# A helical minibinder against an Exobasidiomycetes ferroxidase

The starting design, a 63-residue minibinder, laid two helices across the strands and neighbouring loops of a ferroxidase from Exobasidiomycetes. All structures and outcomes here were computed from models of the binding interface, not measured.

Target: MSAARLLPRLARPCTLGLRAPAARVALARAMPRAALAHASLPRRSEQLRLYSDHHREPEYVASKVSPEEYHAAADRALDALTDYLELLTEEHPGANMEREAEYSSGVLNLRLGDAGTYVINKQPPNQQIWLSSPTSGPKRFDYDGTHGIWFWSKEGQVTTLKELLDTELSEVFATTVEVDLEGED

Starting design: SQSELIDEMMEMIFDFSDDGEDQRELSRVMQEILENNRGSGNFEEGLEAFRRAAREIRERRRQ

On helix 1, Ile6 rested against the target's Val107 and Val119, Asp7 hydrogen-bonded to Asn121, and Met10, Glu11, Ile13 and Phe14 covered the area around Trp130 and Pro138. Helix 2 ran past the target's Ser132 and the loop after it, with Glu35 forming a salt bridge to Arg111. Throughout, residues numbered 100 or above belong to the target and all others to the binder.

## The strand face around Trp130 and Ser132

The first mutant was p.Asp7Thr/p.Phe14Val. Asp7 had bonded to Asn121, and Phe14 had lain against Pro138, Lys139 and Arg140. It ranked lower than the start. Thr7 lost the bond, while Val14 reached Trp130 and Arg140 but left Pro138 and Lys139. Either loss could have contributed.

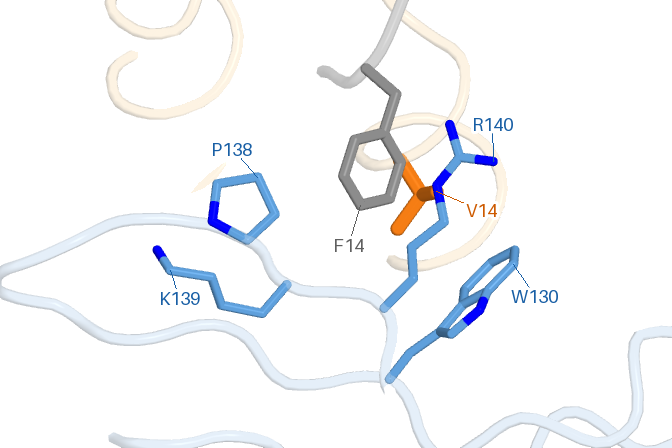
The p.Phe14Val change beside Trp130, Pro138 and Arg140, with the old side chain gray, the new one orange and target residues blue. Throughout, dashed lines are the polar contacts of just the one model drawn; the text follows the consensus of the predictions, so the two can differ.

In p.Glu11Lys/p.Leu34Lys, lysines replaced a glutamate resting on Trp130 and a leucine grazing Val119. The mutant ranked lower and could not be placed reliably on the target. Added positive charge may have been unwelcome on a face bearing Arg111 and Arg140.

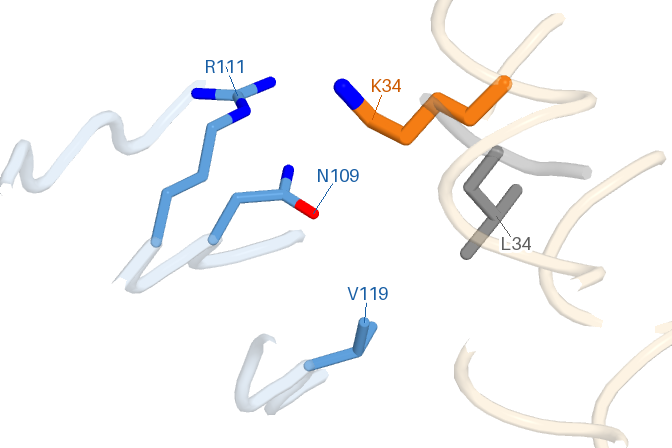
The p.Leu34Lys change near the target's Arg111 and Val119.

Next came p.Met10Phe/p.Ser27Asp. Met10 had touched Trp130, Leu131, Ser132 and Pro138, whereas Ser27 had only skimmed Ser132 and the adjoining loop. The modelled interface improved, and this became the running best. Phe10 lay across Asn121, Trp130, Leu131 and Ser132, and Asp27 hydrogen-bonded to Ser132 while touching Pro138. A flat ring plausibly suited the strand surface, and a carboxylate the serine hydroxyl, although their contributions could not be separated.

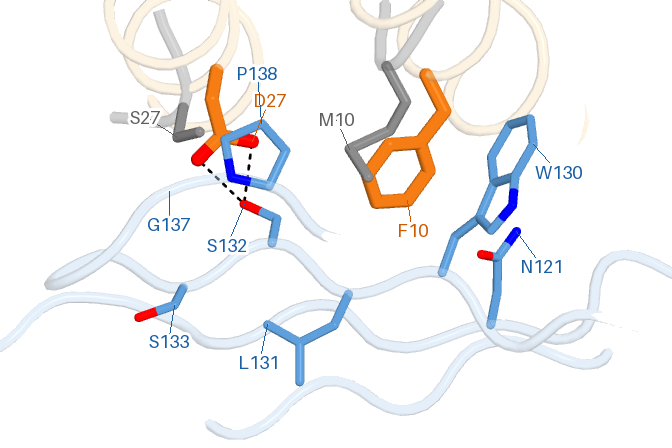
The p.Met10Phe/p.Ser27Asp changes with Asn121, Trp130, Ser132 and Pro138.

The mutant p.Glu11Leu/p.Asp27Tyr replaced the glutamate on Trp130 and the aspartate bonded to Ser132. It ranked far below the running best, with no dependable docking arrangement. Tyrosine may have been too bulky for the aspartate's place, and both acidic groups were gone.

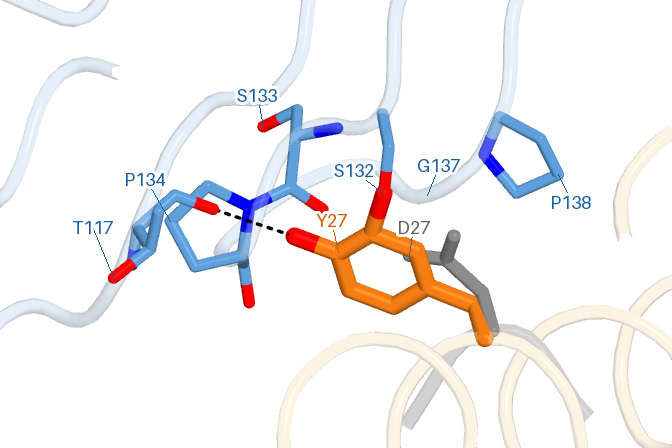
The p.Asp27Tyr change near Ser132, Pro134 and Pro138.

The same residues, on Trp130 and Ser132, were changed in p.Glu11Met/p.Asp27Ile. Binding was predicted to be weaker. Met11 still touched Trp130 and Ile27 fitted against Ser132, Gly137 and Pro138, but neither position 27 nor Gln31 now bonded to Ser132. Nonpolar contact apparently did not make up for those bonds.

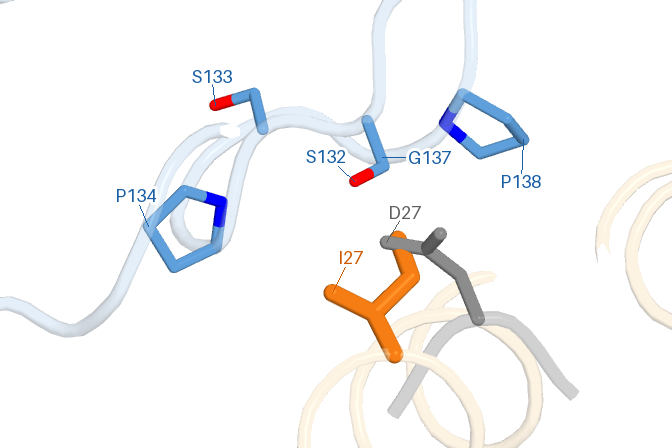
The p.Asp27Ile change beside Ser132, Gly137 and Pro138.

With p.Phe10Tyr/p.Glu11Ser, both changes fell on residues touching Trp130. The modelled interface deteriorated sharply. Tyr10 bonded to the Val119 backbone but lost Leu131, and Ser11 scarcely reached Trp130. Accommodating the hydroxyl may have displaced the ring, while the short serine left the tryptophan less covered.

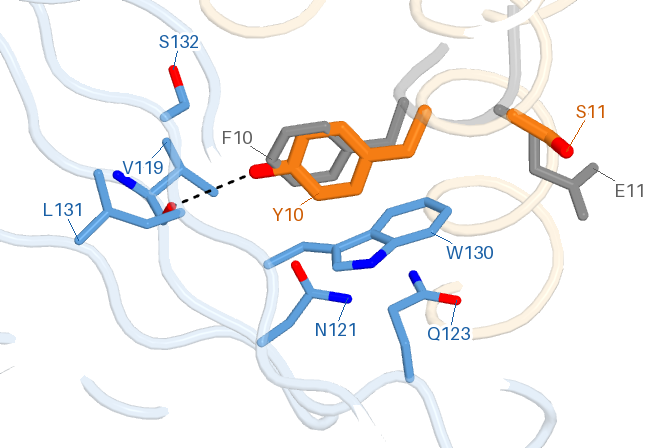
The p.Phe10Tyr/p.Glu11Ser changes near Val119, Asn121, Trp130 and Ser132.

## Around Pro138 and its loop

The pair p.Gly20Phe/p.Met30Gln altered a binder loop glycine with no lasting target contact and a methionine that brushed Ser132. The ranking held level, so neither change was kept. Phe20 reached Pro138 and Gln30 remained marginal, suggesting that extra contact at this edge counted for little.

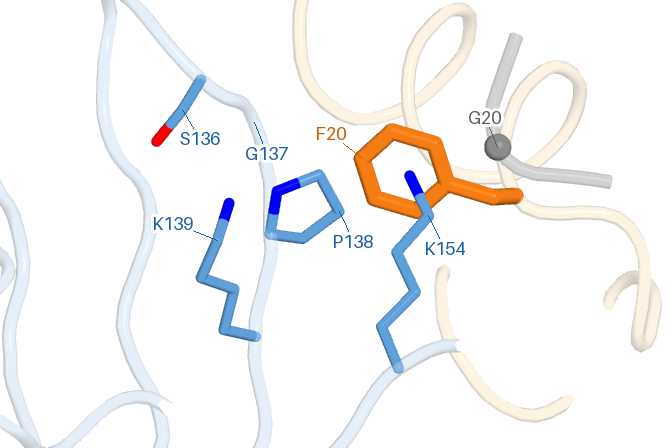
The p.Gly20Phe change near Gly137, Pro138 and Lys154.

Before p.Ile13Leu/p.Arg24Glu, Ile13 had leaned on Pro138, and Arg24 had touched Ser136 and bonded to the Thr135 backbone. Predicted binding was essentially unchanged. Leu13 kept the proline contact, while Glu24 gave up the bond, which therefore seemed dispensable.

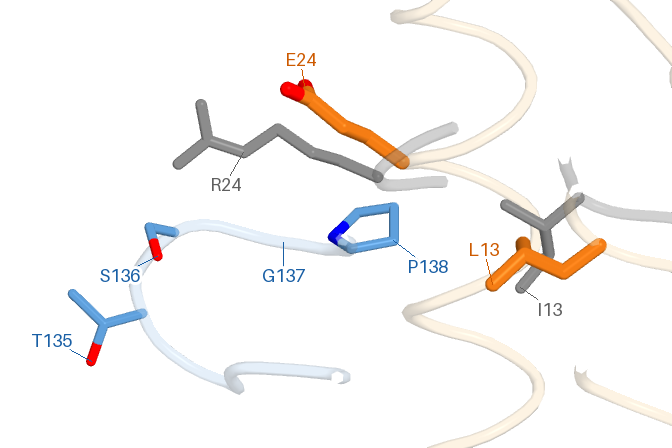
The p.Ile13Leu/p.Arg24Glu changes beside Thr135, Ser136 and Pro138.

The mutant p.Ile6Val/p.Arg24Lys shortened the isoleucine on Val107 and Val119 and replaced the same loop-binding arginine. It too ranked alongside the running best and was set aside. Val6 retained both contacts and Lys24 only skirted the loop, so both positions appeared tolerant.

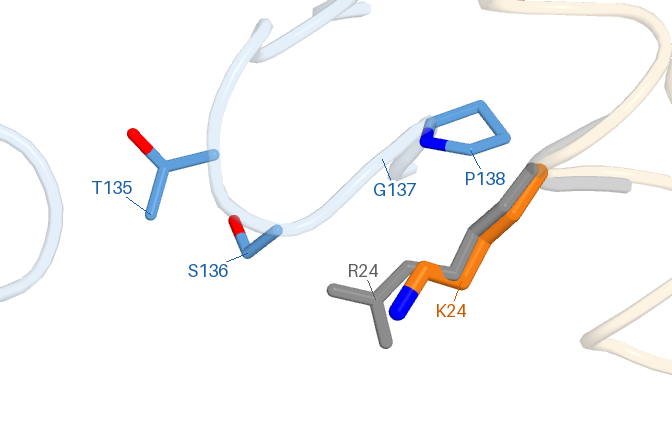
The p.Arg24Lys change along the target loop from Thr135 to Pro138.

In p.Phe10Tyr/p.Phe14Ala, the changes involved the ring spanning Asn121 to Ser132 and the ring covering Trp130 and Pro138 to Arg140. Predicted binding was much weaker, and the model gave no trustworthy placement. Alanine removed a broad nonpolar surface, probably compounding any cost of the tyrosine hydroxyl.

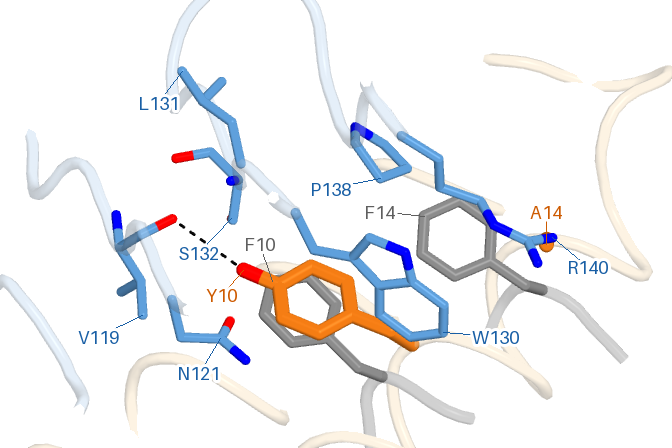
The p.Phe10Tyr/p.Phe14Ala changes among Trp130, Ser132, Pro138 and Arg140.

## The flanks at Thr117, Val107 and Lys154

The changes p.Asp18Tyr/p.Glu35Asn removed two acids that, in the running best, only glanced off Lys154 and Thr117, respectively. The mutant ranked lower. Tyr18 found no stable partner and Asn35 hovered near Arg111 and Thr117. Such faint contacts explained little, though attraction to Lys154 and Arg111 may have been lost.

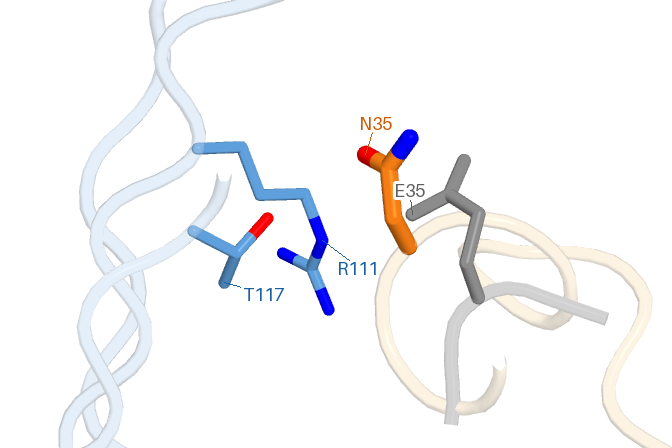
The p.Glu35Asn change near Arg111 and Thr117.

For p.Ser3Met/p.Gln31Arg, the outgoing serine had grazed Ser105 and Val107, while the glutamine had touched Pro134 and bonded to Ser132 and the Thr117 backbone. Tighter binding was predicted, making this the new running best. Met3 settled on Val107, and Arg31 bonded to Ser132 and the Ser133 backbone while lying against Pro134. Elsewhere, Asp19 gained a salt bridge to Lys154 and Glu35 a bond to Thr117. Greater reach at either changed position may have helped.

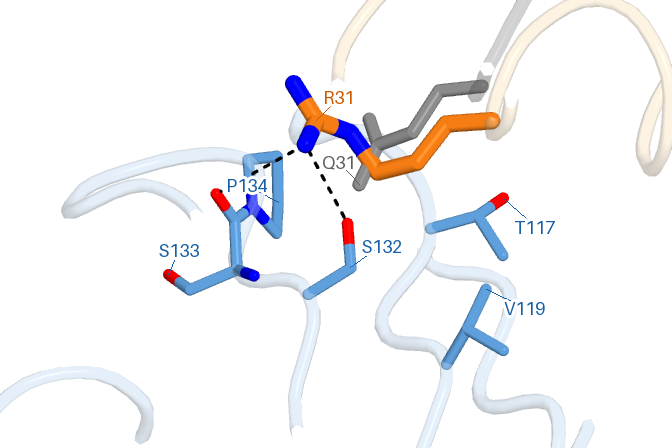
The p.Gln31Arg change with Thr117, Ser132, Ser133 and Pro134.

Those partners of Lys154 and Thr117 were then replaced in p.Asp19Tyr/p.Glu35Ala. The modelled interface deteriorated greatly. Tyr19 moved onto Pro138, and Ala35 hardly reached the target. Both polar interactions disappeared, again suggesting that acids suited these positively charged flanks.

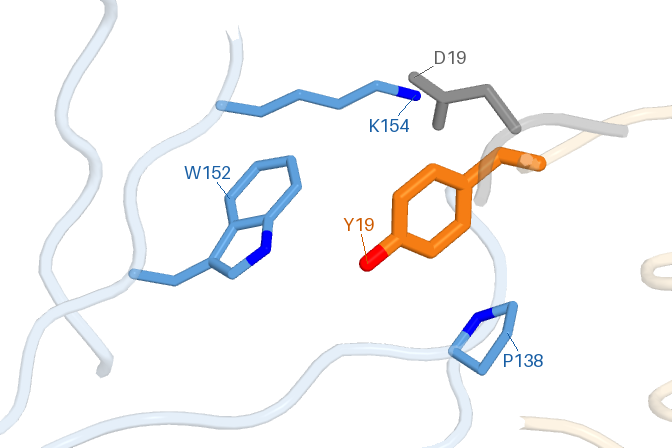
The p.Asp19Tyr change near Pro138, Trp152 and Lys154.

## Across the centre and its rim

The mutant p.Phe10Asn/p.Asp27Leu exchanged the ring beside Trp130 for a small amide and the aspartate on Ser132 for a hydrocarbon side chain. It ranked far lower, and its position on the target was uncertain. It probably sacrificed both nonpolar coverage and a hydrogen bond.

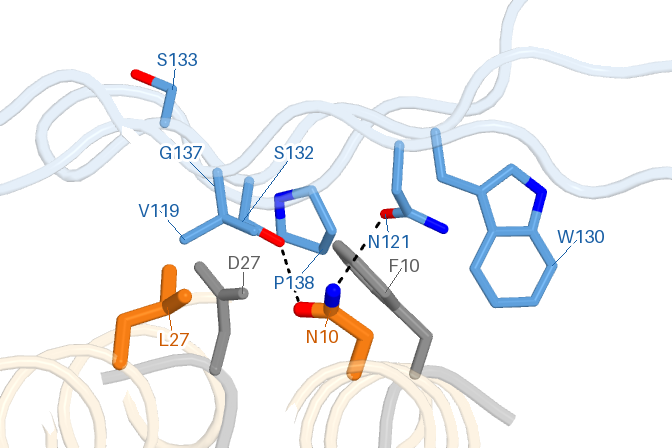
The p.Phe10Asn/p.Asp27Leu changes near Asn121, Trp130, Ser132 and Pro138.

In p.Met3Gln/p.Phe14Trp, the methionine had rested on Val107 and the phenylalanine on Trp130, Pro138, Lys139 and Arg140. This mutant ranked higher and was carried forward. Both new residues kept those partners, while the Lys154 contact passed from Asp19 to Asp18. The larger indole may have covered its patch more fully, but it was not tested alone.

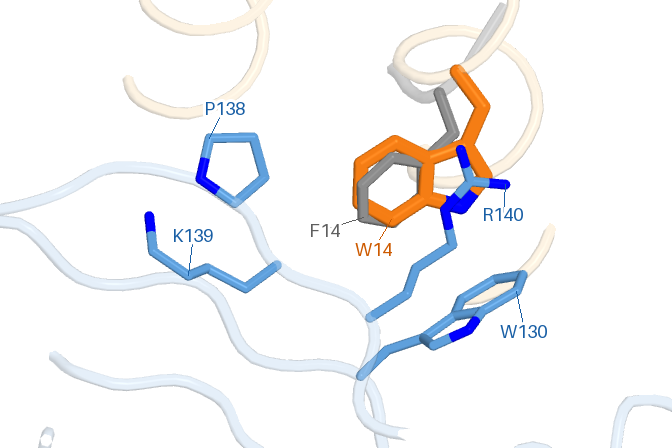
The p.Phe14Trp change against Trp130, Pro138, Lys139 and Arg140.

The pair p.Ile6Val/p.Asp7Ser trimmed the residues touching Val107 and bonding to Asn121. The ranking hardly moved, and the running best stayed. Val6 touched Val107 and Asn121, and Ser7 bonded to Asn121 and Gln123, so the smaller residues seemingly did equivalent work.

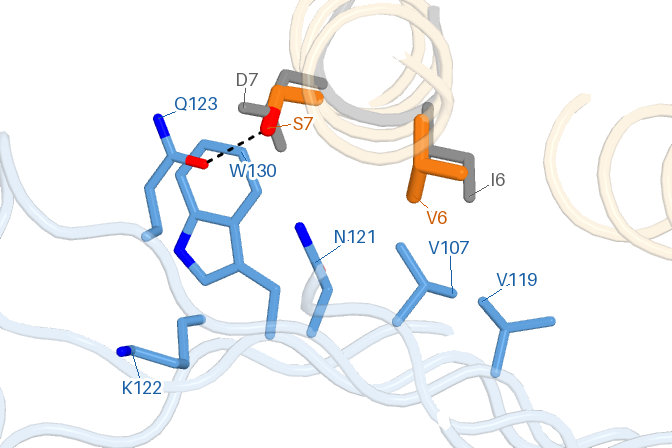
The p.Ile6Val/p.Asp7Ser changes beside Val107, Asn121 and Gln123.

With p.Glu11Arg/p.Arg24His, the residues replaced had lain on Trp130 and bonded to the Ser136 backbone. The mutant was predicted to bind more weakly. Both interactions survived, although Asp18 lost its backbone bond to Lys154. Given the earlier tolerance at position 24, charge reversal at position 11 was the likelier cause.

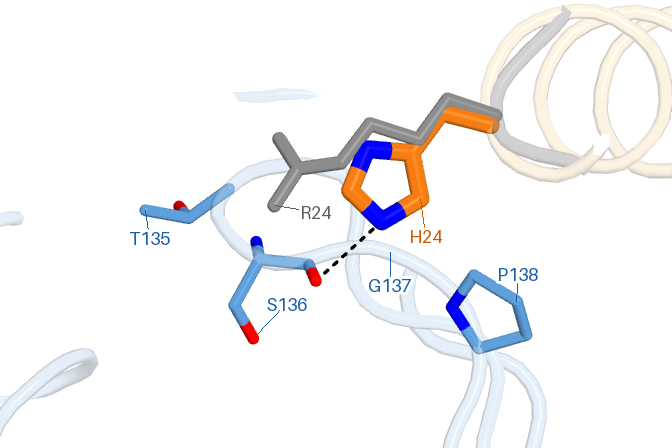
The p.Arg24His change beside Ser136, Gly137 and Pro138.

## What the target wants from a binder

The overall best design carried p.Ser3Gln/p.Met10Phe/p.Phe14Trp/p.Ser27Asp/p.Gln31Arg. It ranked far above the start, with a confidently predicted interface.

Final design: SQQELIDEMFEMIWDFSDDGEDQRELDRVMREILENNRGSGNFEEGLEAFRRAAREIRERRRQ

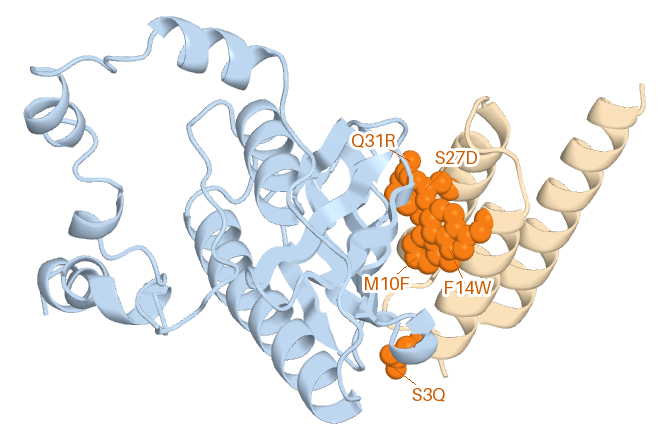
The final complex, with the target pale blue, the binder pale orange and side chains differing from the start as orange spheres.

Because changes came in pairs, preferences at single positions remain inferences. The predictions favored an aromatic centre, with Phe10 over the target's Trp130 to Ser132 and Trp14 between Trp130, Pro138 and Arg140. Beside it, they favored Asp27 and Arg31 hydrogen-bonding to Ser132. Around the rim, they favored Glu11 on Trp130, acids at 18 and 19 near Lys154, and Glu35 facing Arg111.

There was more latitude elsewhere: methionine or glutamine at 3, isoleucine or valine at 6, isoleucine or leucine at 13, aspartate or serine at 7, and either charge at 24. The predictions argued against tyrosine or asparagine at 10, small side chains at 14, hydrophobic replacements for Asp27 and removal of the rim acids. Every mutant that replaced Glu11 ranked lower, even when the Trp130 contact remained.